# Side-chain edits in a nanobody directed at a helix-hairpin-helix protein

An exposed hydrophobic helix bordered by charged side chains poses a chemical problem: a binder must cover the nonpolar surface without stranding polar groups away from water. Here that site belonged to a helix-hairpin-helix DNA-binding motif class 1 domain-containing protein from Moraxella lincolnii. All structures and binding outcomes below came from computation, not experiment.

Target sequence: MVVIIATINAMLTYTPLMLTSLLKSDCMQYDEQHRPMVNINRADEATLTTLEGIGSSKAQAIILYREMFGGFANVDELAKVKGIGQKTVDNNRDRLSVID

Starting nanobody: QVQLVESGGGLVQAGDSLRVSCAGSGFTFSDYPLGWFRQAPGKEREFVASIPSDGGTRYADSVRGRFTISRDNAESMMYLQMNSLKPEDTAVYYCAAIEIYDLGGGYYFGFAYWGQGTQVTVSS

Predicted starting complex, target first:
């Protein structure tokens, strides 16, 4: 109880500088970092093209692969699609999934 | 030159059966995963069935139990037997083949080759 009140007081006392820094940096970063996860086994072409380095041609190849082979077993299998290398997978890894 | 040519489309009544065929040339047919896709007016092209080179078949839920995919590698032919046809099966049907590369450590997937399509129309 006392620790919680002291912590809240400390935040209120330093609020002008700390709040400004948090709002400018962390809120903008959270908005950018909270982009939706992309399930490569279900996402449509438009959603797949939101991935960095993935244009319409590569998105269509991803869809074709999953339909013909029953899907990707893990996100690293994405690099088996021609034109998609491991660097592209790694650059998007925090947004990629194979399950909901 | 890789070529895929569909045939066997036509106008049928609901409940009828129809078989569409895909002839391949210019490549080693047995090495390619093959599939059927369809596109109805105003809709995106959708998966219908696939038959990878190892023979495992897959079907879209909307056609499972009614459609059967097969391939004859000796004749370089793929078939789609469509039974119990419904008006919603009306579409242009495309066959497809996917290039596979072996670069060590597994298969890599290249370009898809598509046929010109064959029209299937199912009237009620």
């Amino acid at each position: 109880m006392v620790v919680i009140i002291a912590t809240i007081n400390a935040m209120l006392t330093y609020t002008p500088l700390m709040l400004t820094s948090l709002l400018k940096s962390d809120c903008m970063q959270y908005d950018e970092q909270h982009r939706p996860m992309v399930n490569i086994n279900r996402a449509d072409e438009a959603t797949l093209t939101t991935l960095e380095g993935i244009g319409s041609s590569k998105a269509q190849a991803i869809i074709l692969y999953r339909e013909m082979f029953g899907g990707f077993a893990n996100v690293d299998e994405l690099a088996k699609v021609k034109g998609i290398g491991q660097k592209t997978v790694d650059n998007n890894r925090d947004r990629l999934s194979v399950i909901d | 030159q890789v070529q895929l040519v569909e045939s066997g489309g036509g106008l049928v009544q609901a409940g009828d059966s129809l078989r569409v065929s895909c002839a391949g040339s210019g490549f080693t047919f047995s090495d390619y995963p093959l599939g059927w896709f369809r596109q109805a007016p105003g809709k995106e092209r959708e998966f219908v069935a696939s038959i990878p080179s190892d023979g495992g078949t897959r079907y879209a839920d909307s056609v499972r139990g009614r459609f059967t995919i097969s391939r004859d590698n000796a004749e370089s032919m793929m078939y789609l037997q469509m039974n119990s046809l419904k008006p919603e099966d009306t579409a242009v049907y495309y066959c497809a083949a996917i290039e596979i590369y072996d670069l060590g450590g597994g298969y890599y997937f290249g370009f898809a080759y598509w046929g010109q399509g064959t029209q299937v129309t199912v009237s009620s």

Residues are numbered sequentially along each chain, not by an antibody scheme. Initially, the binder's framework residues Phe37, Phe47 and Trp114 lay against target Leu64, Glu67 and Met68. Its binding loops, CDR1 to CDR3, met the same helix and extended to target Gly70, Lys80 and Lys82. A script chose the edits, and each candidate was compared with the current lead, beginning with this design.

## CDR2 at the end of the helix

As a variant of the starting design, R58W with F111R was a weaker predicted binder. In CDR2, Arg58 had rested on target Phe69 and Gly70, while Phe111 in CDR3 had grazed target Lys82. The candidate could not be placed reliably, leaving the cause unresolved.

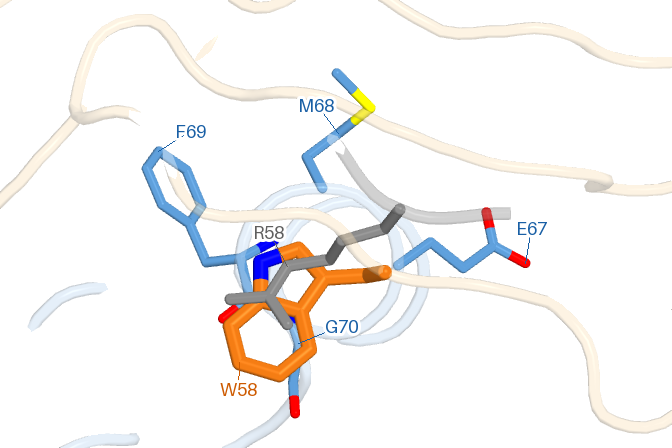
R58W near target Phe69 and Gly70, with the old side chain gray, the new one orange and target residues blue. Throughout, dashed lines are the polar contacts of just the one model drawn; the text goes by what most predictions agree on, which may be fewer bonds.

With R58H and D102P, modelled binding rose. His58 kept arginine's packing on target Phe69 and Gly70 and added a hydrogen bond to the Phe69 backbone, suggesting that the compact polar ring suited the helix end. CDR3 position 102 had no lasting contact before or after, although proline may have stiffened the loop. Binder Pro52 also gained packing on target Phe69. Both edits were carried forward.

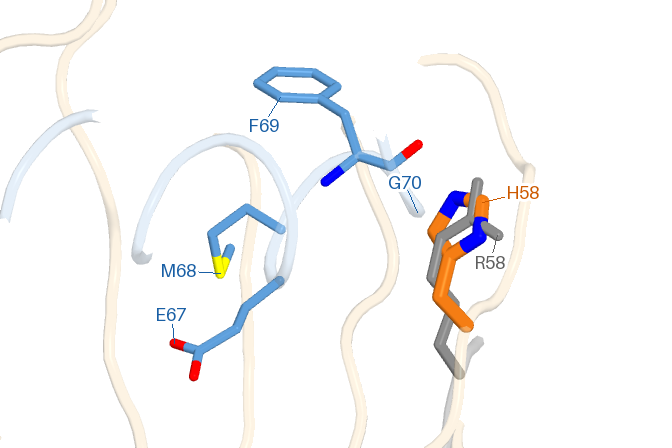
R58H beside target Met68, Phe69 and Gly70.

## CDR3 between the helix and the lysine loop

Y108R with F109G brought no appreciable change in predicted binding. Binder Tyr108 had lain against target Lys82, and Phe109 against Leu64, Tyr65, Met68 and Phe69; neither replacement held a contact. The binder shifted, its Glu99 forming a salt bridge with target Lys82 and its Ile100 meeting Tyr65, which may have offset the losses. The lead was unchanged.

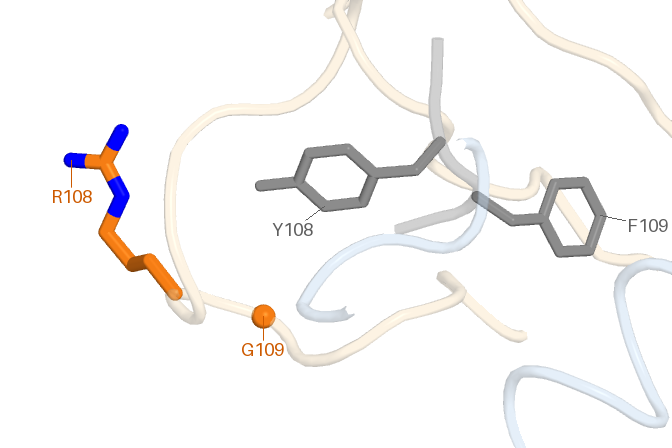
F109G and Y108R, with the old binder superposed on the new pose and no target residue near enough to draw.

Within the binder, Y108G and F109V increased predicted affinity. Gly108 gave up packing on target Lys82 and only brushed Lys80. Val109 covered less helix than phenylalanine had, but retained target Tyr65 and Phe69 and made backbone-to-backbone hydrogen bonds with Lys80 and Lys82. Valine favors an extended backbone, which plausibly suited this pairing. Although the His58 hydrogen bond lapsed, this candidate became the current lead.

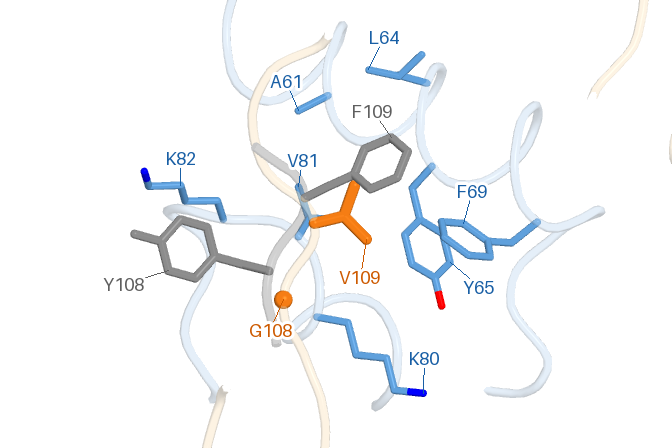
F109V and Y108G with target Tyr65, Phe69, Lys80 and Lys82.

## The loops around the helix and its rim

The S50L, P52G variant's engagement with the target likely faded sharply. In CDR2, Ser50 had hydrogen-bonded to the backbone of target Glu67 and Met68, and Pro52 had touched Phe69. No dependable pose emerged. Leucine lacks the hydroxyl and glycine loosens a loop, so either could have contributed.

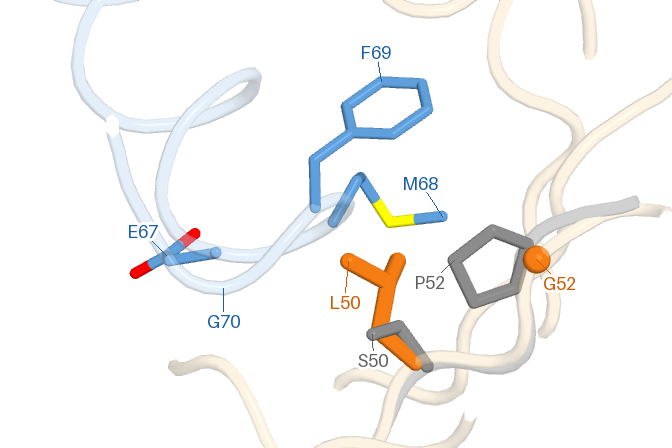
S50L and P52G, overlaid on the earlier pose, near target Glu67, Met68 and Phe69.

G108R with F111L pushed computed binding steeply downward. Whereas Gly108 had scarcely reached the target, Arg108 hydrogen-bonded to the backbone of target Ala79, Val81 and Ile84 and lay against Lys82. Leu111 lost phenylalanine's faint contact with Lys82, and the pose moved. The contacts did not explain the decline, a reminder that added hydrogen bonds need not improve a design.

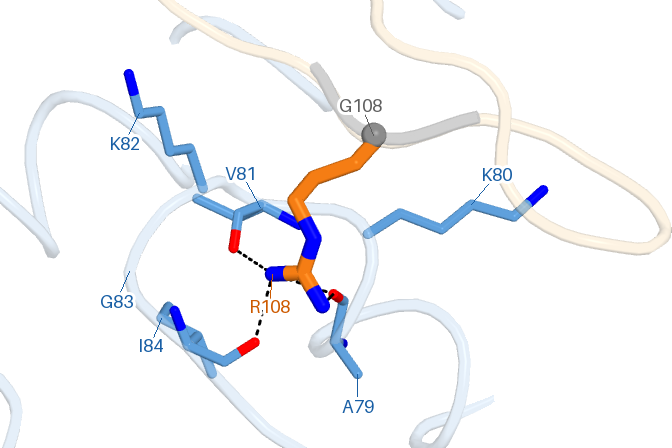
G108R near target Ala79, Val81, Lys82 and Ile84, with the old binder superposed on the new pose.

Relative to the current lead, P52R with Y107F was a much weaker predicted binder. Pro52 had sat on target Phe69, and Tyr107 in CDR3 had skimmed Lys80. The modelled pose was uncertain. A long, charged arginine may have been a poor substitute for a compact ring, but the edits were not separated.

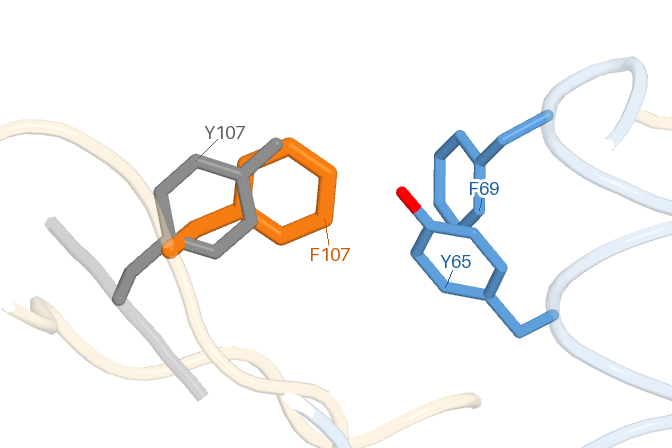
Y107F near target Tyr65 and Phe69.

When S50W and G110K were tried, modelled binding dropped substantially, and no credible pose remained. Tryptophan, like leucine earlier, removed the Ser50 hydroxyl and added bulk beside target Met68. Lysine put a positive charge where CDR3 Gly110 had lightly touched target Lys82. Crowding and repulsion were both possible causes.

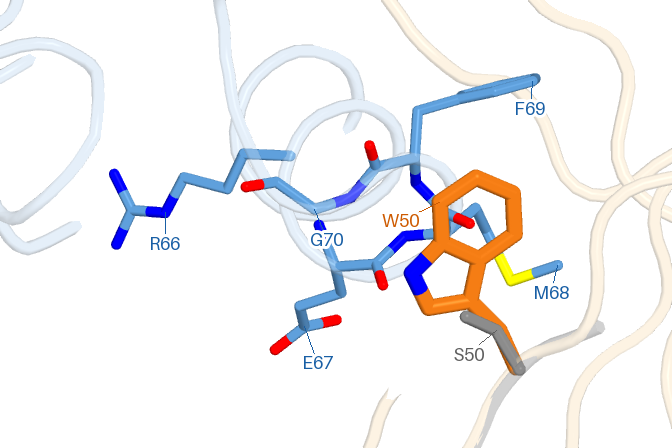
S50W, overlaid on the earlier pose, beside target Glu67, Met68 and Phe69.

P33T with G110A gave a far worse predicted binder. Pro33 in CDR1 had packed against target Phe69, and Gly110 had bordered Lys82. With no reliable placement, the causes remained conjectural: threonine introduced a branched polar group by the aromatic ring, and alanine restricted the CDR3 backbone.

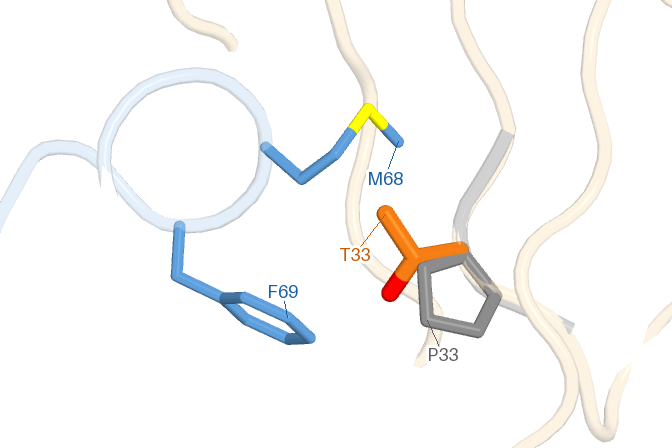
P33T, overlaid on the earlier pose, near target Met68 and Phe69.

The P52T and G108A edits greatly decreased the binder's expected affinity. They replaced the proline on target Phe69 and the glycine near Lys80, and the candidate found no convincing pose. Both changes were small, so altered loop shape was a plausible, though unproven, explanation.

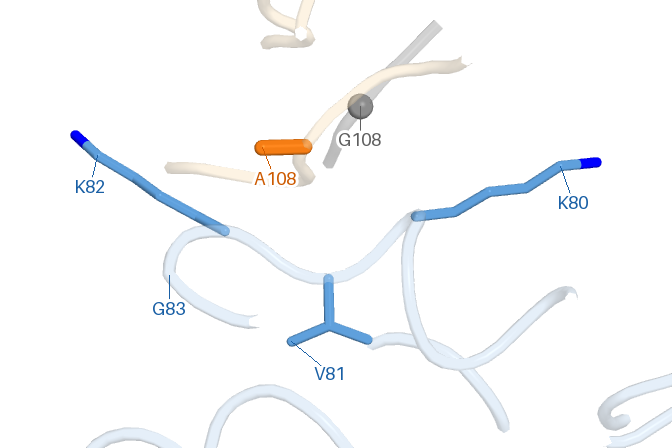
G108A beside target Lys80, Val81 and Lys82.

For the L103P, Y107G variant, target engagement likely remained steady. In CDR3, Pro103 lost leucine's glancing contact with target Ala79 and Lys80, while Gly107 skimmed Lys80 much as tyrosine had. Neither original side chain appeared to contribute much in this lead, which was retained.

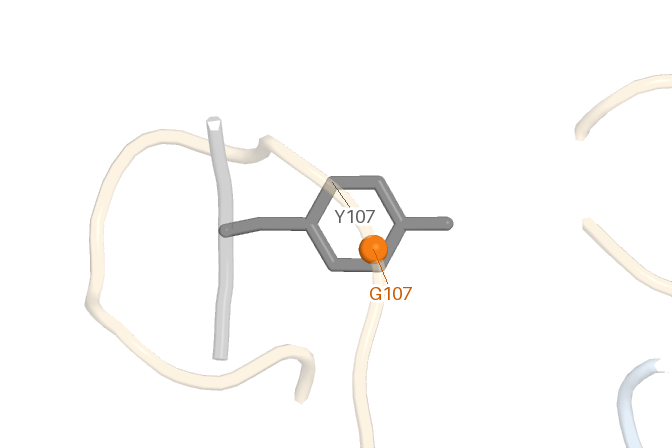
Y107G, with the old binder superposed on the new pose and no target residue within drawing range.

H58R with Y107F drove predicted binding far downward. Arg58 covered target Phe69 and Gly70 as histidine had, and Phe107 moved from the fringe of Lys80 onto Phe69. However, binder Ser50 lost its hydrogen bond to target Glu67, and Pro52 left Phe69. Together with the earlier R58H candidate, this suggested that histidine seated CDR2 better.

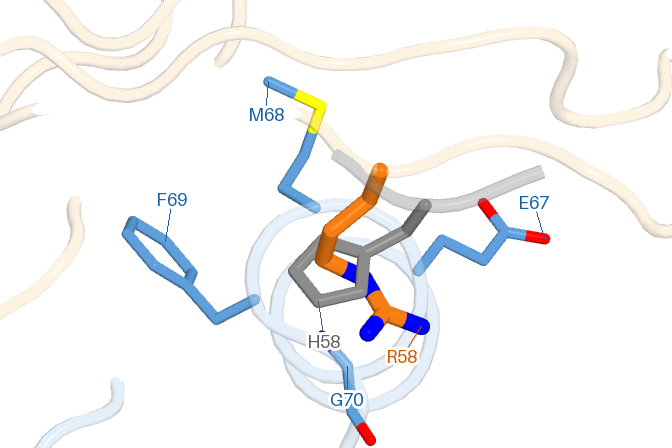
H58R next to target Phe69 and Gly70.

## The surface formed by target Tyr65, Met68 and Phe69

As a variant of the current lead, P33I with L103P was predicted to bind far more weakly. No trustworthy pose showed what became of the Pro33 contact with target Phe69 or the faint Leu103 contacts. Because L103P had been tolerated alongside Y107G, suspicion fell on Ile33, which branches next to the backbone as threonine does.

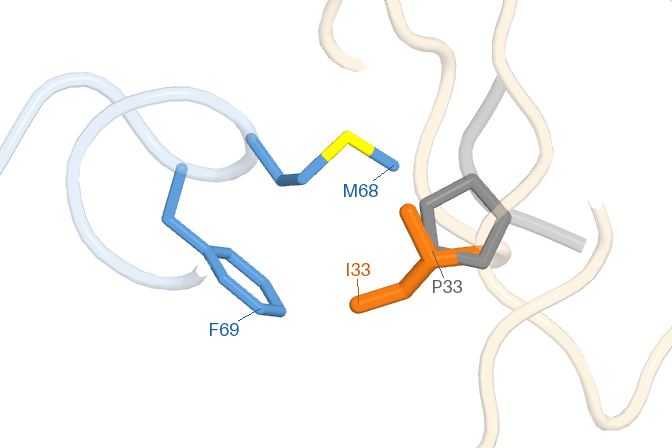
P33I near target Met68 and Phe69.

With P33A and I98L, binding rose in the model. Ala33 preserved the contact with target Phe69, consistent with a space suited to small residues. In CDR3, Leu98 stayed on target Met68 but released Leu64, which binder Trp114 now met. Binder Tyr107 also gained a hydrogen bond to target Tyr65. The pair entered the lead, their separate contributions unknown.

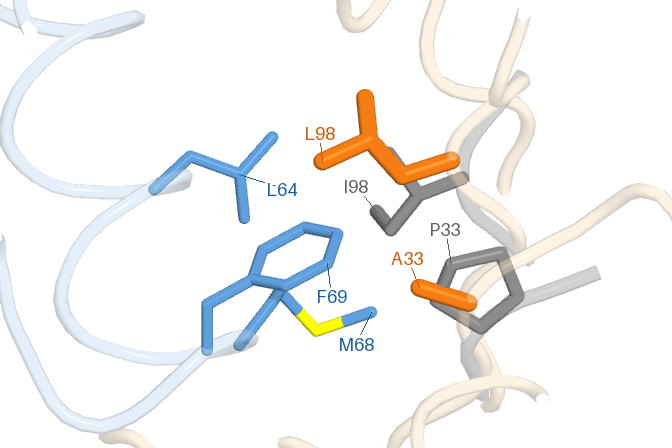
I98L and P33A with target Leu64, Met68 and Phe69.

I100V with Y107F yielded a better predicted binder. In CDR3, the shorter Val100 largely withdrew from target Phe69. Phe107 gave up the hydrogen bond to target Tyr65 and packed against that ring, keeping Phe69 and Lys80. Nonpolar packing may have repaid the lost bond, although Y107F had also appeared in much poorer candidates with other partners. Both edits were kept.

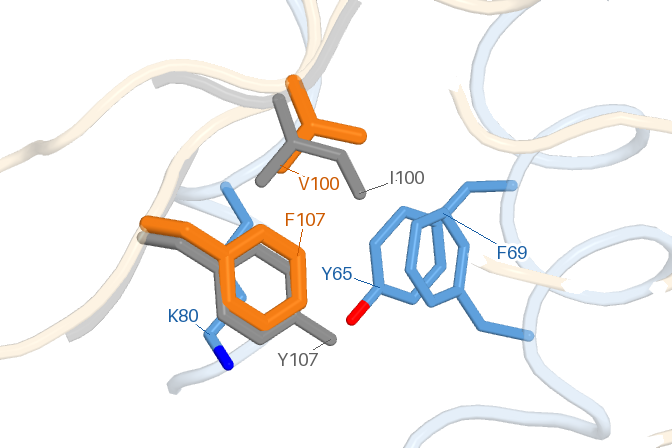
Y107F and I100V with target Tyr65, Phe69 and Lys80.

The P52T, F111D variant's engagement likely weakened greatly. Thr52 only grazed target Phe69, where proline had packed, and Asp111 formed no stable contact despite its opposite charge to target Lys82. Binder His58 lost Phe69 and Gly70, including a backbone hydrogen bond that had returned in the lead. New contacts elsewhere, such as binder Val109 on target Val81, apparently did not compensate for loosening CDR2.

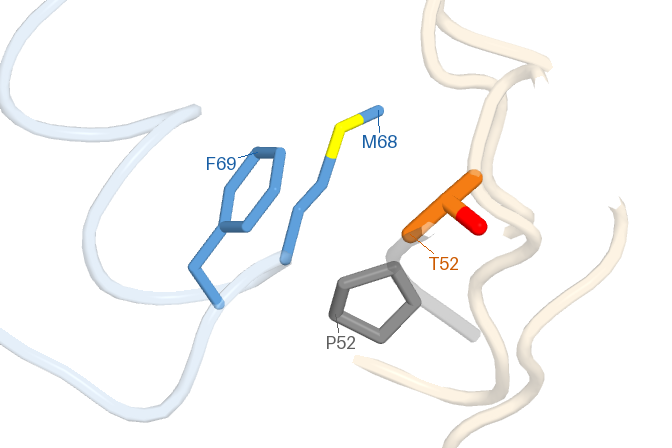
P52T near target Met68 and Phe69.

## What the target wants from a binder

The best design carried P33A, R58H, I98L, I100V, D102P, Y107F, Y108G and F109V. Its interface was modelled with confidence, and its predicted binding far exceeded that of the start.

Final sequence: QVQLVESGGGLVQAGDSLRVSCAGSGFTFSDYALGWFRQAPGKEREFVASIPSDGGTHYADSVRGRFTISRDNAESMMYLQMNSLKPEDTAVYYCAALEVYPLGGGFGVGFAYWGQGTQVTVSS

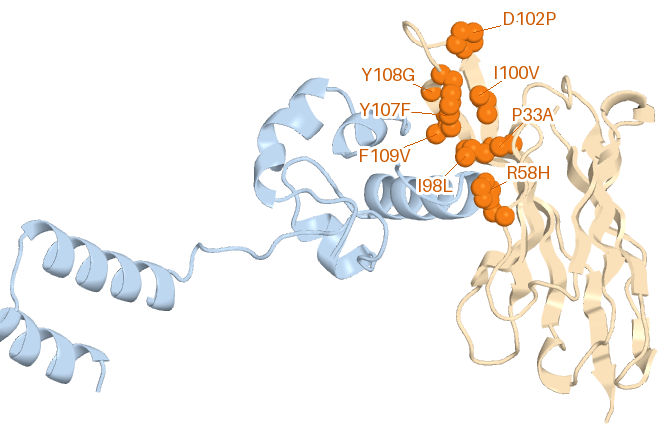
The whole final complex, with the target pale blue, the binder pale orange and side chains differing from the start as orange spheres.

The predictions favored nonpolar cover for the helix. Binder Phe37, Phe47, Leu98 and Trp114 covered target Leu64, Glu67 and Met68. Target Phe69 was surrounded by compact Ala33, Pro52 and Val109, together with aromatic His58 and Phe107; Phe107 and Val109 also met target Tyr65.

The favored polar contacts went to the target's backbone: from the small Ser50 to Met68, from His58 to Phe69, and from the Val109 main chain to Lys80 and Lys82. Flexible glycines flanked Val109.

Because edits came in pairs, the cautions remained tentative. The predictions argued against bulk at binder position 50, threonine or isoleucine at 33, large replacements for His58, and replacing Pro52, Phe111 or either glycine beside Val109.